User: The target is a bacterial DUF433 domain-containing protein: MRDNELLRRVEVNPRVMLGKPVVRGTRIPVEQILRKLAQNIAPDEIIADFPQLVLDDVRAALEYAARLAGHFVVLSESGVRIRPLR

The starting binder is: SPLSEEEMKKIVKNNPEVAKIRAELMAEELLEDPDLEEEDIELLEEQVKKFPELKDIYEKVKKAYEEALEENQ

Predicted complex (target, then binder):
Amino acid sequence: MRDNELLRRVEVNPRVMLGKPVVRGTRIPVEQILRKLAQNIAPDEIIADFPQLVLDDVRAALEYAARLAGHFVVLSESGVRIRPLR
Amino acid sequence: SPLSEEEMKKIVKNNPEVAKIRAELMAEELLEDPDLEEEDIELLEEQVKKFPELKDIYEKVKKAYEEALEENQ
């Protein structure tokens, strides 16, 4: 699946979760998936908790996170570094 | 609530494809940044070591930085 096709799985609709990004066709916030991934919870376990999801929905959450504005969180020799936007 | 910095750090650390895309976006932002600092160049150089495909944009950013230093002298 190409990356831009994955982003189509993310929906922003003012009538759903006050415009928070959700997995299309659900009320599951992308941020909720990302918090589980940040806790090192495996995609299969995330799907077990949210049976509406398929693996490509988790991949879509990662693609969304990769393109978030705000912080320049990148790898460095000492770990991961943040550079604030100006 | 938005993701915290700490949550994003863990995602970037554990997902190299995410890390690469963010490094590309940082490089593009730095290319247009009028206030480049030496630290920005050093950080981008580290990204090129991890993601060699960023070399061309790194060289453009570095050139812009060096030209800005020359103009201030």

Model: Structures and binding effects here are model predictions, so experiments might show otherwise.

User: Is the binder worse after p.Val18Asn than the reference, our starting design?

Model: Yes, it is predicted to bind far worse. Val18, in the binder's second helix, rests against target Leu62 and Ala66. Polar asparagine probably suits that greasy patch poorly, and no reliable complex emerges.

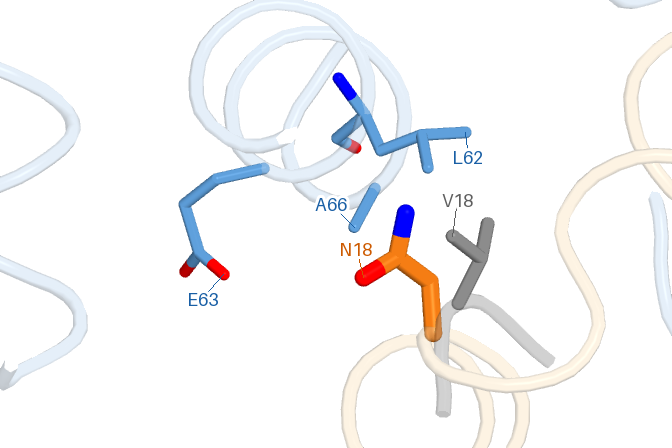
Swap p.Val18Asn overlaid on the reference pose near target Leu62 and Ala66, with the old side chain gray, the new orange and target residues blue. These views use one predicted model apiece and draw its polar contacts as dashes; a bond that most other predictions lack is treated as absent in the text.

User: Gain, loss or no change from p.Glu7Met, p.Asp33Tyr and p.Asp40Glu?

Model: A large predicted loss. In the reference, binder Glu7 forms a salt bridge with target Arg35, and both aspartates pair with target Arg83 and Arg86. Removing two negative charges may be the cost, but the new pose is too uncertain to tell.

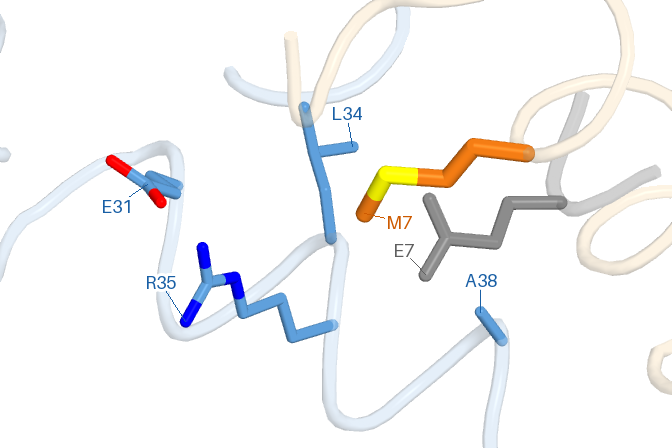
Swap p.Glu7Met beside target Arg35 and Ala38.

User: Assess whether p.Glu7Ile, p.Lys9Arg and p.Ile21Val damage binding.

Model: They do; predicted binding suffers badly. Isoleucine cannot keep the salt bridge to target Arg35, arginine adds bulk near target Val73, Val80 and Ile82, and valine offers less to target Ala66 and Arg67. With no dependable pose, any could be responsible.

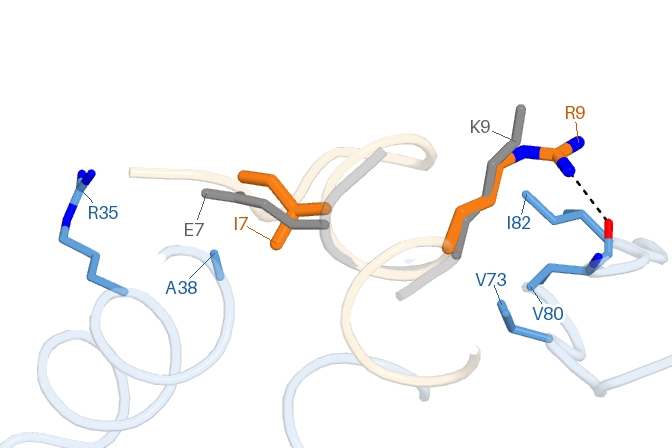
Swaps p.Lys9Arg and p.Glu7Ile with target Arg35, Val73 and Val80.

User: Is the binder worse after p.Lys9Ala, p.Asn15Gln and p.Lys50Ile?

Model: No, it is predicted to bind far better, and this becomes the reference. Binder loop residue 15 leaves target Leu62, and the longer glutamine hydrogen-bonds to the target's Leu37 backbone and touches its Asn40. Ala9 keeps only target Val80, and Ile50 only target Leu75. Both the new bond and removing charges beside hydrophobic strands may help, though no swap is isolated.

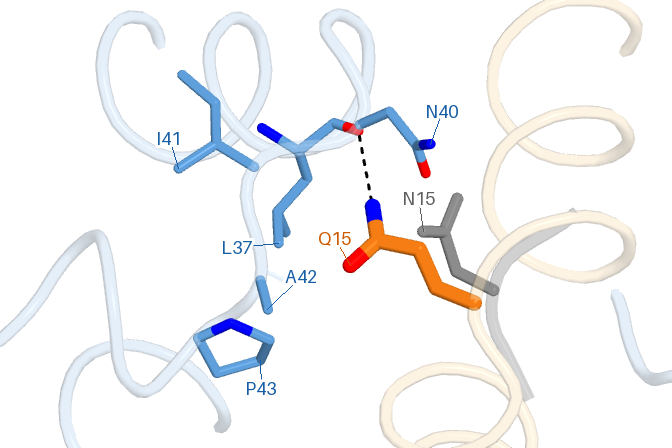
Swap p.Asn15Gln near target Leu37 and Asn40, with the old binder overlaid on the new pose.

User: Gain, loss or no change from p.Glu24Tyr and p.Glu39Leu?

Model: A large computed loss. These glutamates, in the binder's second and third helices, pair with target Arg59 and Arg81 respectively. Neutral replacements cannot form those salt bridges, which may explain why no convincing pose appears.

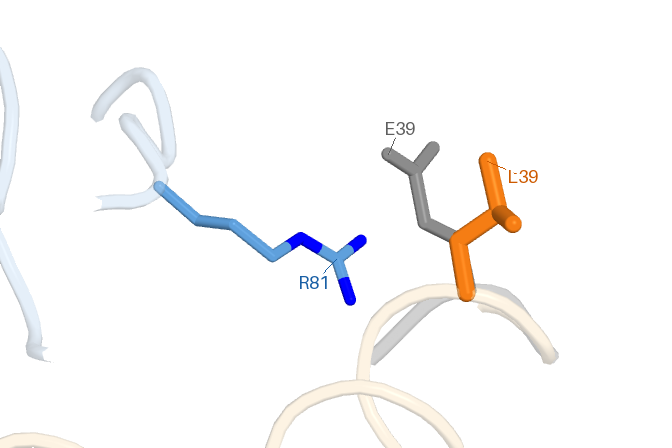
Swap p.Glu39Leu overlaid on the reference pose beside target Arg81.

User: Assess whether p.Asn14Phe and p.Leu25Lys damage binding.

Model: They do; modelled binding falls sharply. Binder residue 14 only grazes target Asn40 either way. Leu25 brushes target Leu6, Arg59, Leu62 and Glu63, whereas lysine finds no lasting partner. Elsewhere, binder Lys13 loses target Gly79 and Val80. These modest changes do not fully explain the drop.

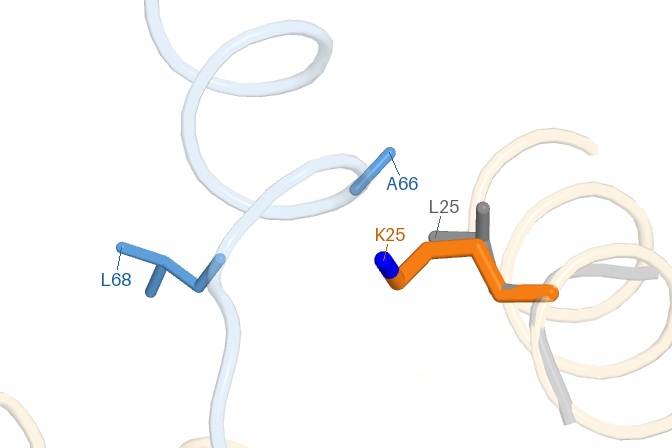
Swap p.Leu25Lys with target Ala66 and Leu68, the old binder overlaid on the new pose.

User: Is the binder worse than the reference after p.Gln15Phe and p.Gln47Ile?

Model: Yes, it is expected to bind far worse. The glutamines hydrogen-bond to the target backbone at Leu37 and Leu75, which neither new side chain can do. Phe15 instead lies against target Leu37, Pro43 and Leu62, Ile47 loses touch, and the binder shifts. Added hydrophobic contact apparently cannot replace those bonds.

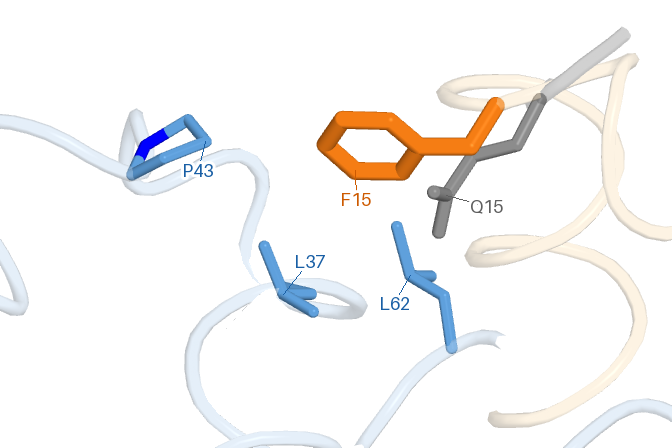
Swap p.Gln15Phe near target Leu37, Pro43 and Leu62, with the old binder overlaid on the new pose.

User: Gain, loss or no change from p.Glu17Gln, p.Ile21Val and p.Leu43Ile?

Model: A large predicted loss. Gln17 removes a like charge near target Asp44, and Val21 retains target Arg59 and Leu62. In the third helix, Leu43 touches target Val74, Arg81 and Arg83, but isoleucine keeps only Arg81. Its different branching is a plausible, unproven cause.

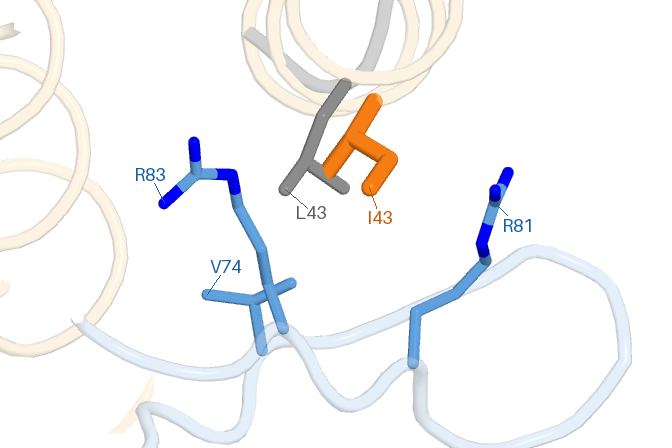
Swap p.Leu43Ile beside target Val74, Arg81 and Arg83.

User: Assess whether p.Leu3Asn, p.Glu5Lys and p.Glu17Gln damage binding.

Model: They do; computed binding suffers greatly. Lys5 adds contact with target His71 and Gln17 hydrogen-bonds to target Asp44, but Asn3 gives up target Leu34 and Arg35, and binder Glu7 loses its salt bridge. A loosened binder N-terminus may outweigh the additions, although Gln17, shared with the previous design, is also suspect.

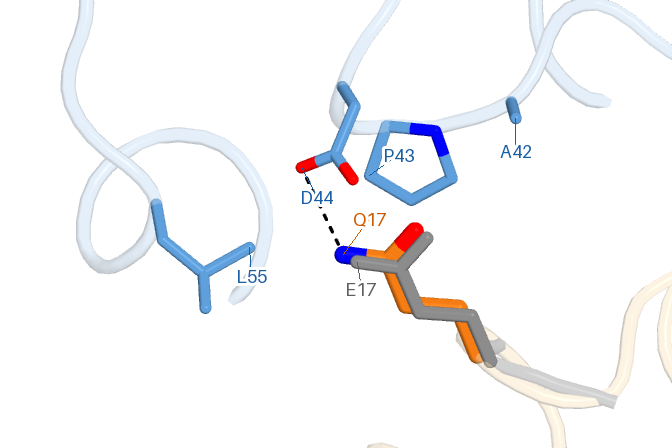
Swap p.Glu17Gln beside target Pro43 and Asp44.

User: Is the binder worse after p.Pro2Leu and p.Glu29His?

Model: No, it is predicted to bind better, and both swaps join the reference. Pro2 touches only target Leu68, while leucine also reaches target Glu31, Leu34 and Tyr64. His29 keeps target Phe72 and adds target Leu85. It gives up a salt bridge to target Arg67 but removes a negative charge near target Asp3 and Glu63. Wider packing or reduced repulsion could explain the gain.

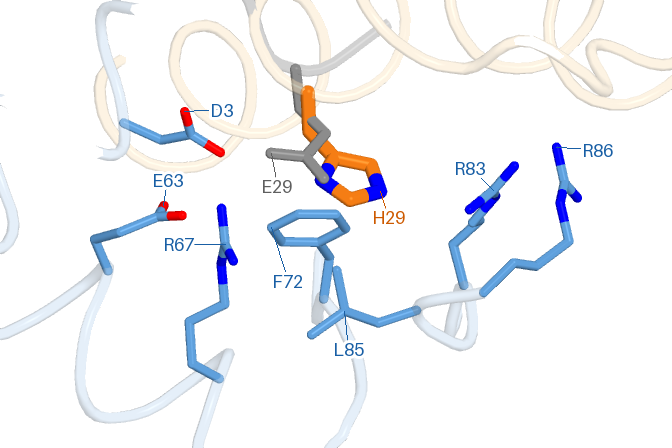
Swap p.Glu29His among target Asp3, Glu63, Arg67, Phe72 and Leu85.

User: Gain, loss or no change from p.Leu2Phe, p.Val18Tyr and p.Leu43Ile?

Model: A large modelled loss, with no trustworthy pose. Aromatic rings may crowd the sites that Leu2 fills by target Leu34 and Tyr64, and Val18 by target Pro43 and Leu62. Binder Ile43 also appears in an earlier losing design, so blame stays unresolved.

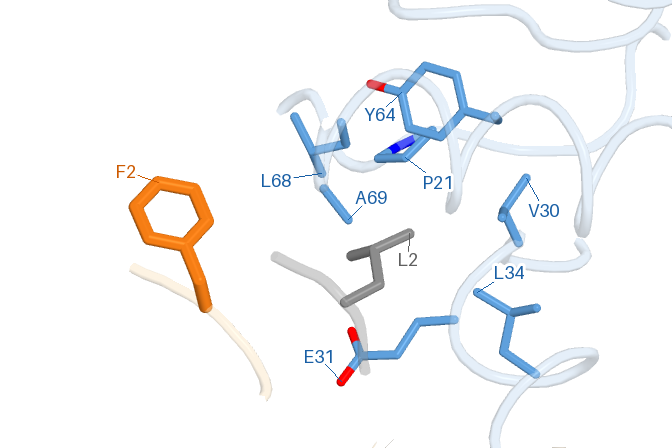
Swap p.Leu2Phe overlaid on the reference pose near target Leu34, Tyr64 and Leu68.

User: Assess whether p.Asn14Lys damages binding.

Model: It does; predicted binding suffers severely, leaving the pose uncertain. Asn14, ending the binder's first helix, merely skims target Asn40, so its contacts do not explain the result.

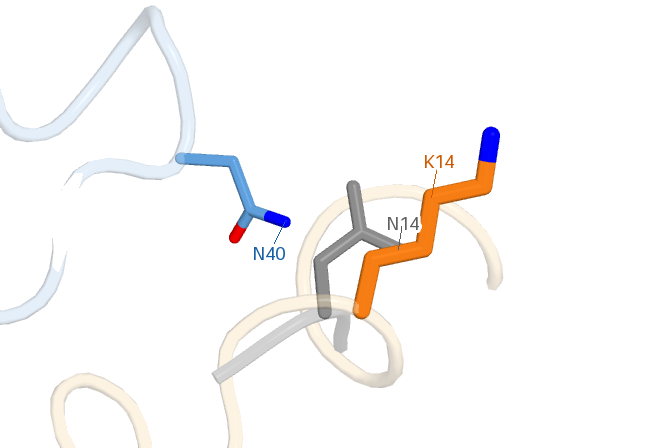
Swap p.Asn14Lys beside target Asn40.

User: Is the binder worse than the reference after p.Arg22Met?

Model: No, it is predicted to bind better, making this the new reference. Arg22, in the second helix, hydrogen-bonds to the target's Leu62 backbone, pairs with its Glu63 and touches its Phe72. Methionine trades the polar links for packing against target Leu62, Phe72 and Val73, while binder Val12 gains target Val73, Val74 and Leu75. A flexible, nonpolar chain seems to fit this hydrophobic patch better.

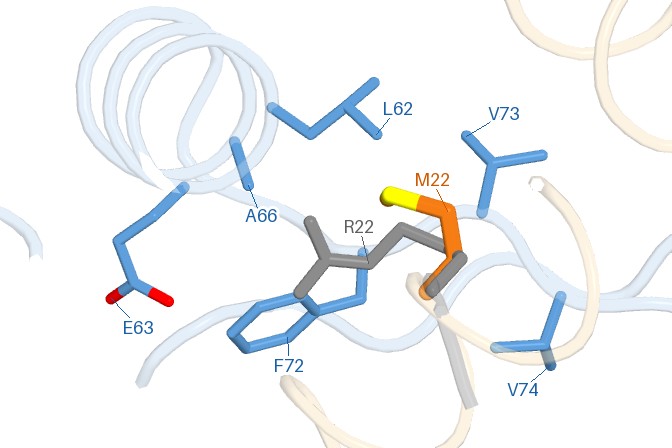
Swap p.Arg22Met among target Leu62, Glu63, Phe72 and Val73.

User: Gain, loss or no change from p.Leu2Lys, p.Glu24Arg and p.Asp35Glu?

Model: Essentially no predicted change, so the reference stays. Lys2 keeps only target Leu68, Arg24 loses the salt bridge to target Arg59, and Glu35 gains a backbone hydrogen bond with target Arg86. Either these offset one another or the lost contacts matter little.

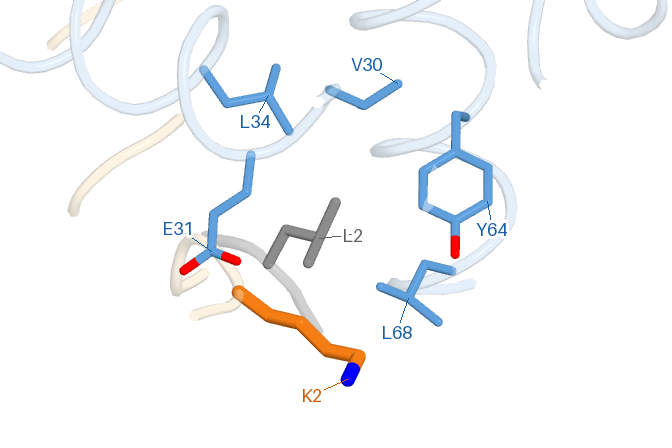
Swap p.Leu2Lys near target Leu34, Tyr64 and Leu68.

User: Assess whether p.Leu3Val, p.Glu32Asp and p.Ile50Met damage binding.

Model: They don't; modelled binding is stable, and the reference stands. The shorter Val3 lets go of target Leu34 and Arg35, Asp32 hardly reaches target Arg2, and Met50 still meets target Leu75. The weakened contacts appear dispensable here.

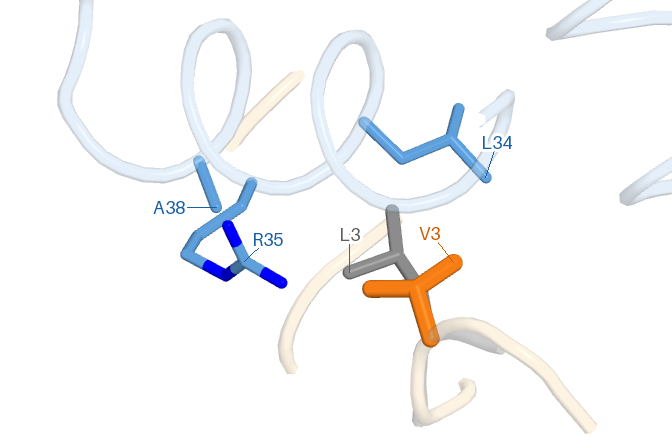
Swap p.Leu3Val near target Leu34 and Arg35.

User: Is the binder worse after p.Leu2Gln and p.Glu46Ser?

Model: No, it is expected to bind about the same, and neither swap is kept. Gln2 retains only target Leu68, while Ser46 loses hydrogen bonds to target Ser76 and Glu77 and a salt bridge to target Arg81. Such polar links may add little because water competes for them.

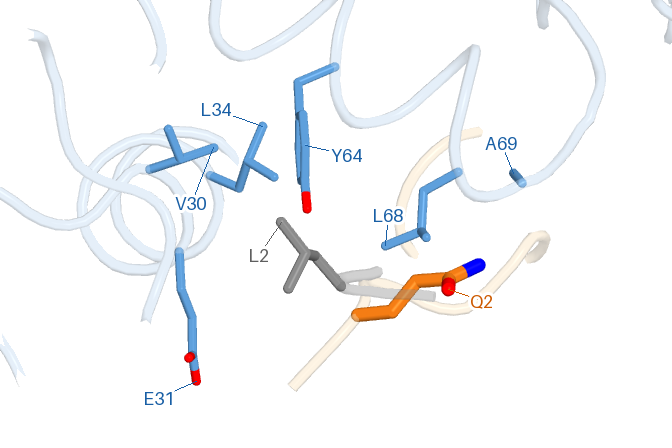
Swap p.Leu2Gln near target Leu34, Tyr64 and Leu68.

User: Gain, loss or no change from p.Ile11Val, p.Ala19Leu and p.Ile50Met?

Model: A large computed loss. Val11 still touches target Leu37 and Ala38, Leu19 adds target Val74 to Leu75, and Met50, tolerated earlier, keeps target Leu75. The contacts give no clear cause, though looser packing at binder position 11 or crowding at 19 is plausible.

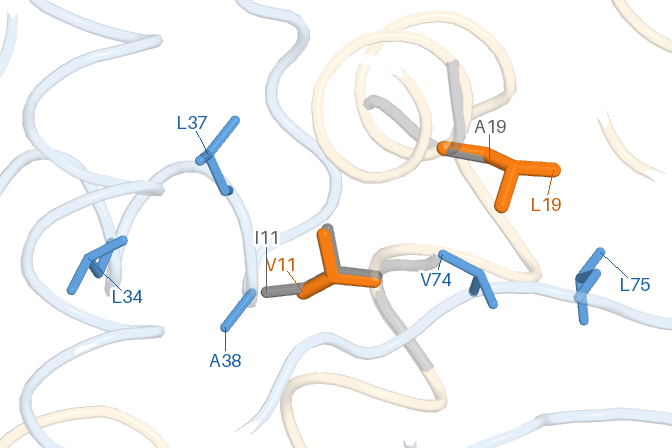
Swaps p.Ile11Val and p.Ala19Leu with target Leu37, Ala38, Val74 and Leu75.

User: Assess whether p.Glu28Ile and p.Leu36Ile damage binding.

Model: They don't; predicted binding holds steady, and the reference is unchanged. Ile28 rests on target Met1, Arg2 and Asp3, where glutamate only grazes Arg2, but binder Glu32 trades its contact there for a like-charge approach to target Asp3. These may cancel. Binder residue 36 scarcely meets target Arg86 either way.

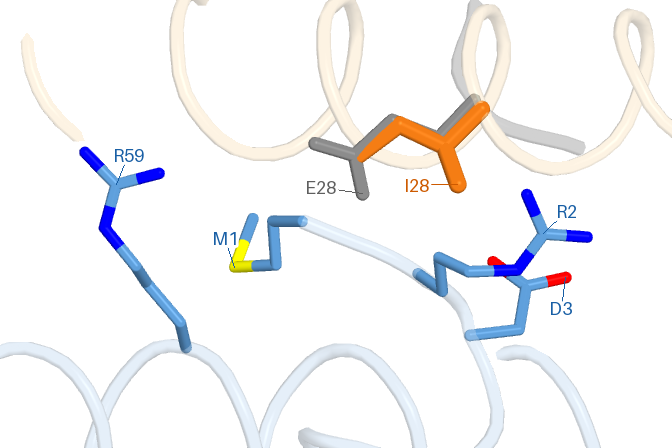
Swap p.Glu28Ile beside target Met1, Arg2 and Asp3.

User: Is the binder worse after p.Glu5Met and p.Asp35Glu?

Model: No, computed binding is about the same, and neither swap carries forward. Met5 touches target Ile82 as glutamate does, suggesting that contact needs no charge. Glu35 again adds a backbone hydrogen bond with target Arg86, without evident benefit.

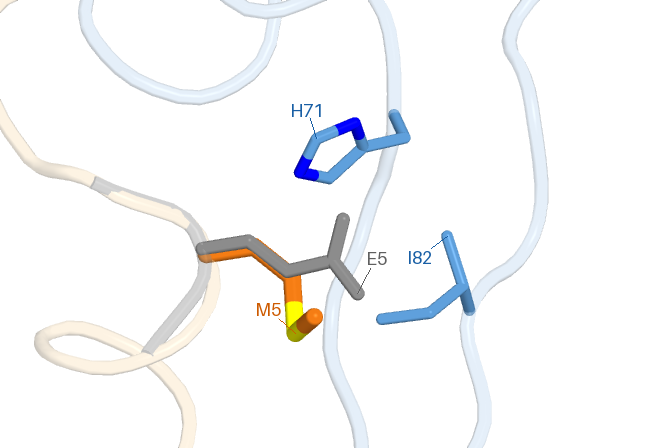
Swap p.Glu5Met beside target His71 and Ile82.

User: Which design is best overall, and what does this target want?

Model: The best design is: SLLSEEEMAKIVKNQPEVAKIMAELMAEHLLEDPDLEEEDIELLEEQVKIFPELKDIYEKVKKAYEEALEENQ

It carries p.Pro2Leu, p.Lys9Ala, p.Asn15Gln, p.Arg22Met, p.Glu29His and p.Lys50Ile. It is predicted to bind far better than the start, with a confidently modelled interface.

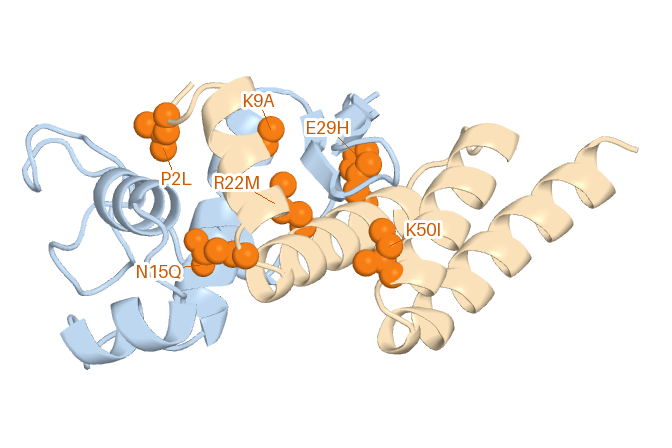
The final complex, with the target pale blue, the binder pale orange and side chains that differ from the start as orange spheres.

The predictions favor a closely fitted nonpolar core: binder Val18 and Met22 against target Leu62, with Met22 also reaching target Phe72 and Val73. Single swaps support both positions. Grouped swaps suggest, less firmly, keeping the shapes of binder Ile11, Ala19, Ile21 and Leu43, along with Ala9, His29 and a nonpolar residue at 50.

Around that core, they favor binder Gln15 and Gln47 for hydrogen bonds to the target backbone, and acidic residues at binder positions 33, 39 and 40 facing target Arg81, Arg83 and Arg86. Binder positions 2, 28, 35 and 46 tolerate some variety.

They argue against asparagine at binder position 18, extra bulk in the core and stripping those acids. They also favor keeping binder Asn14, where lysine is costly despite how little the position touches the target.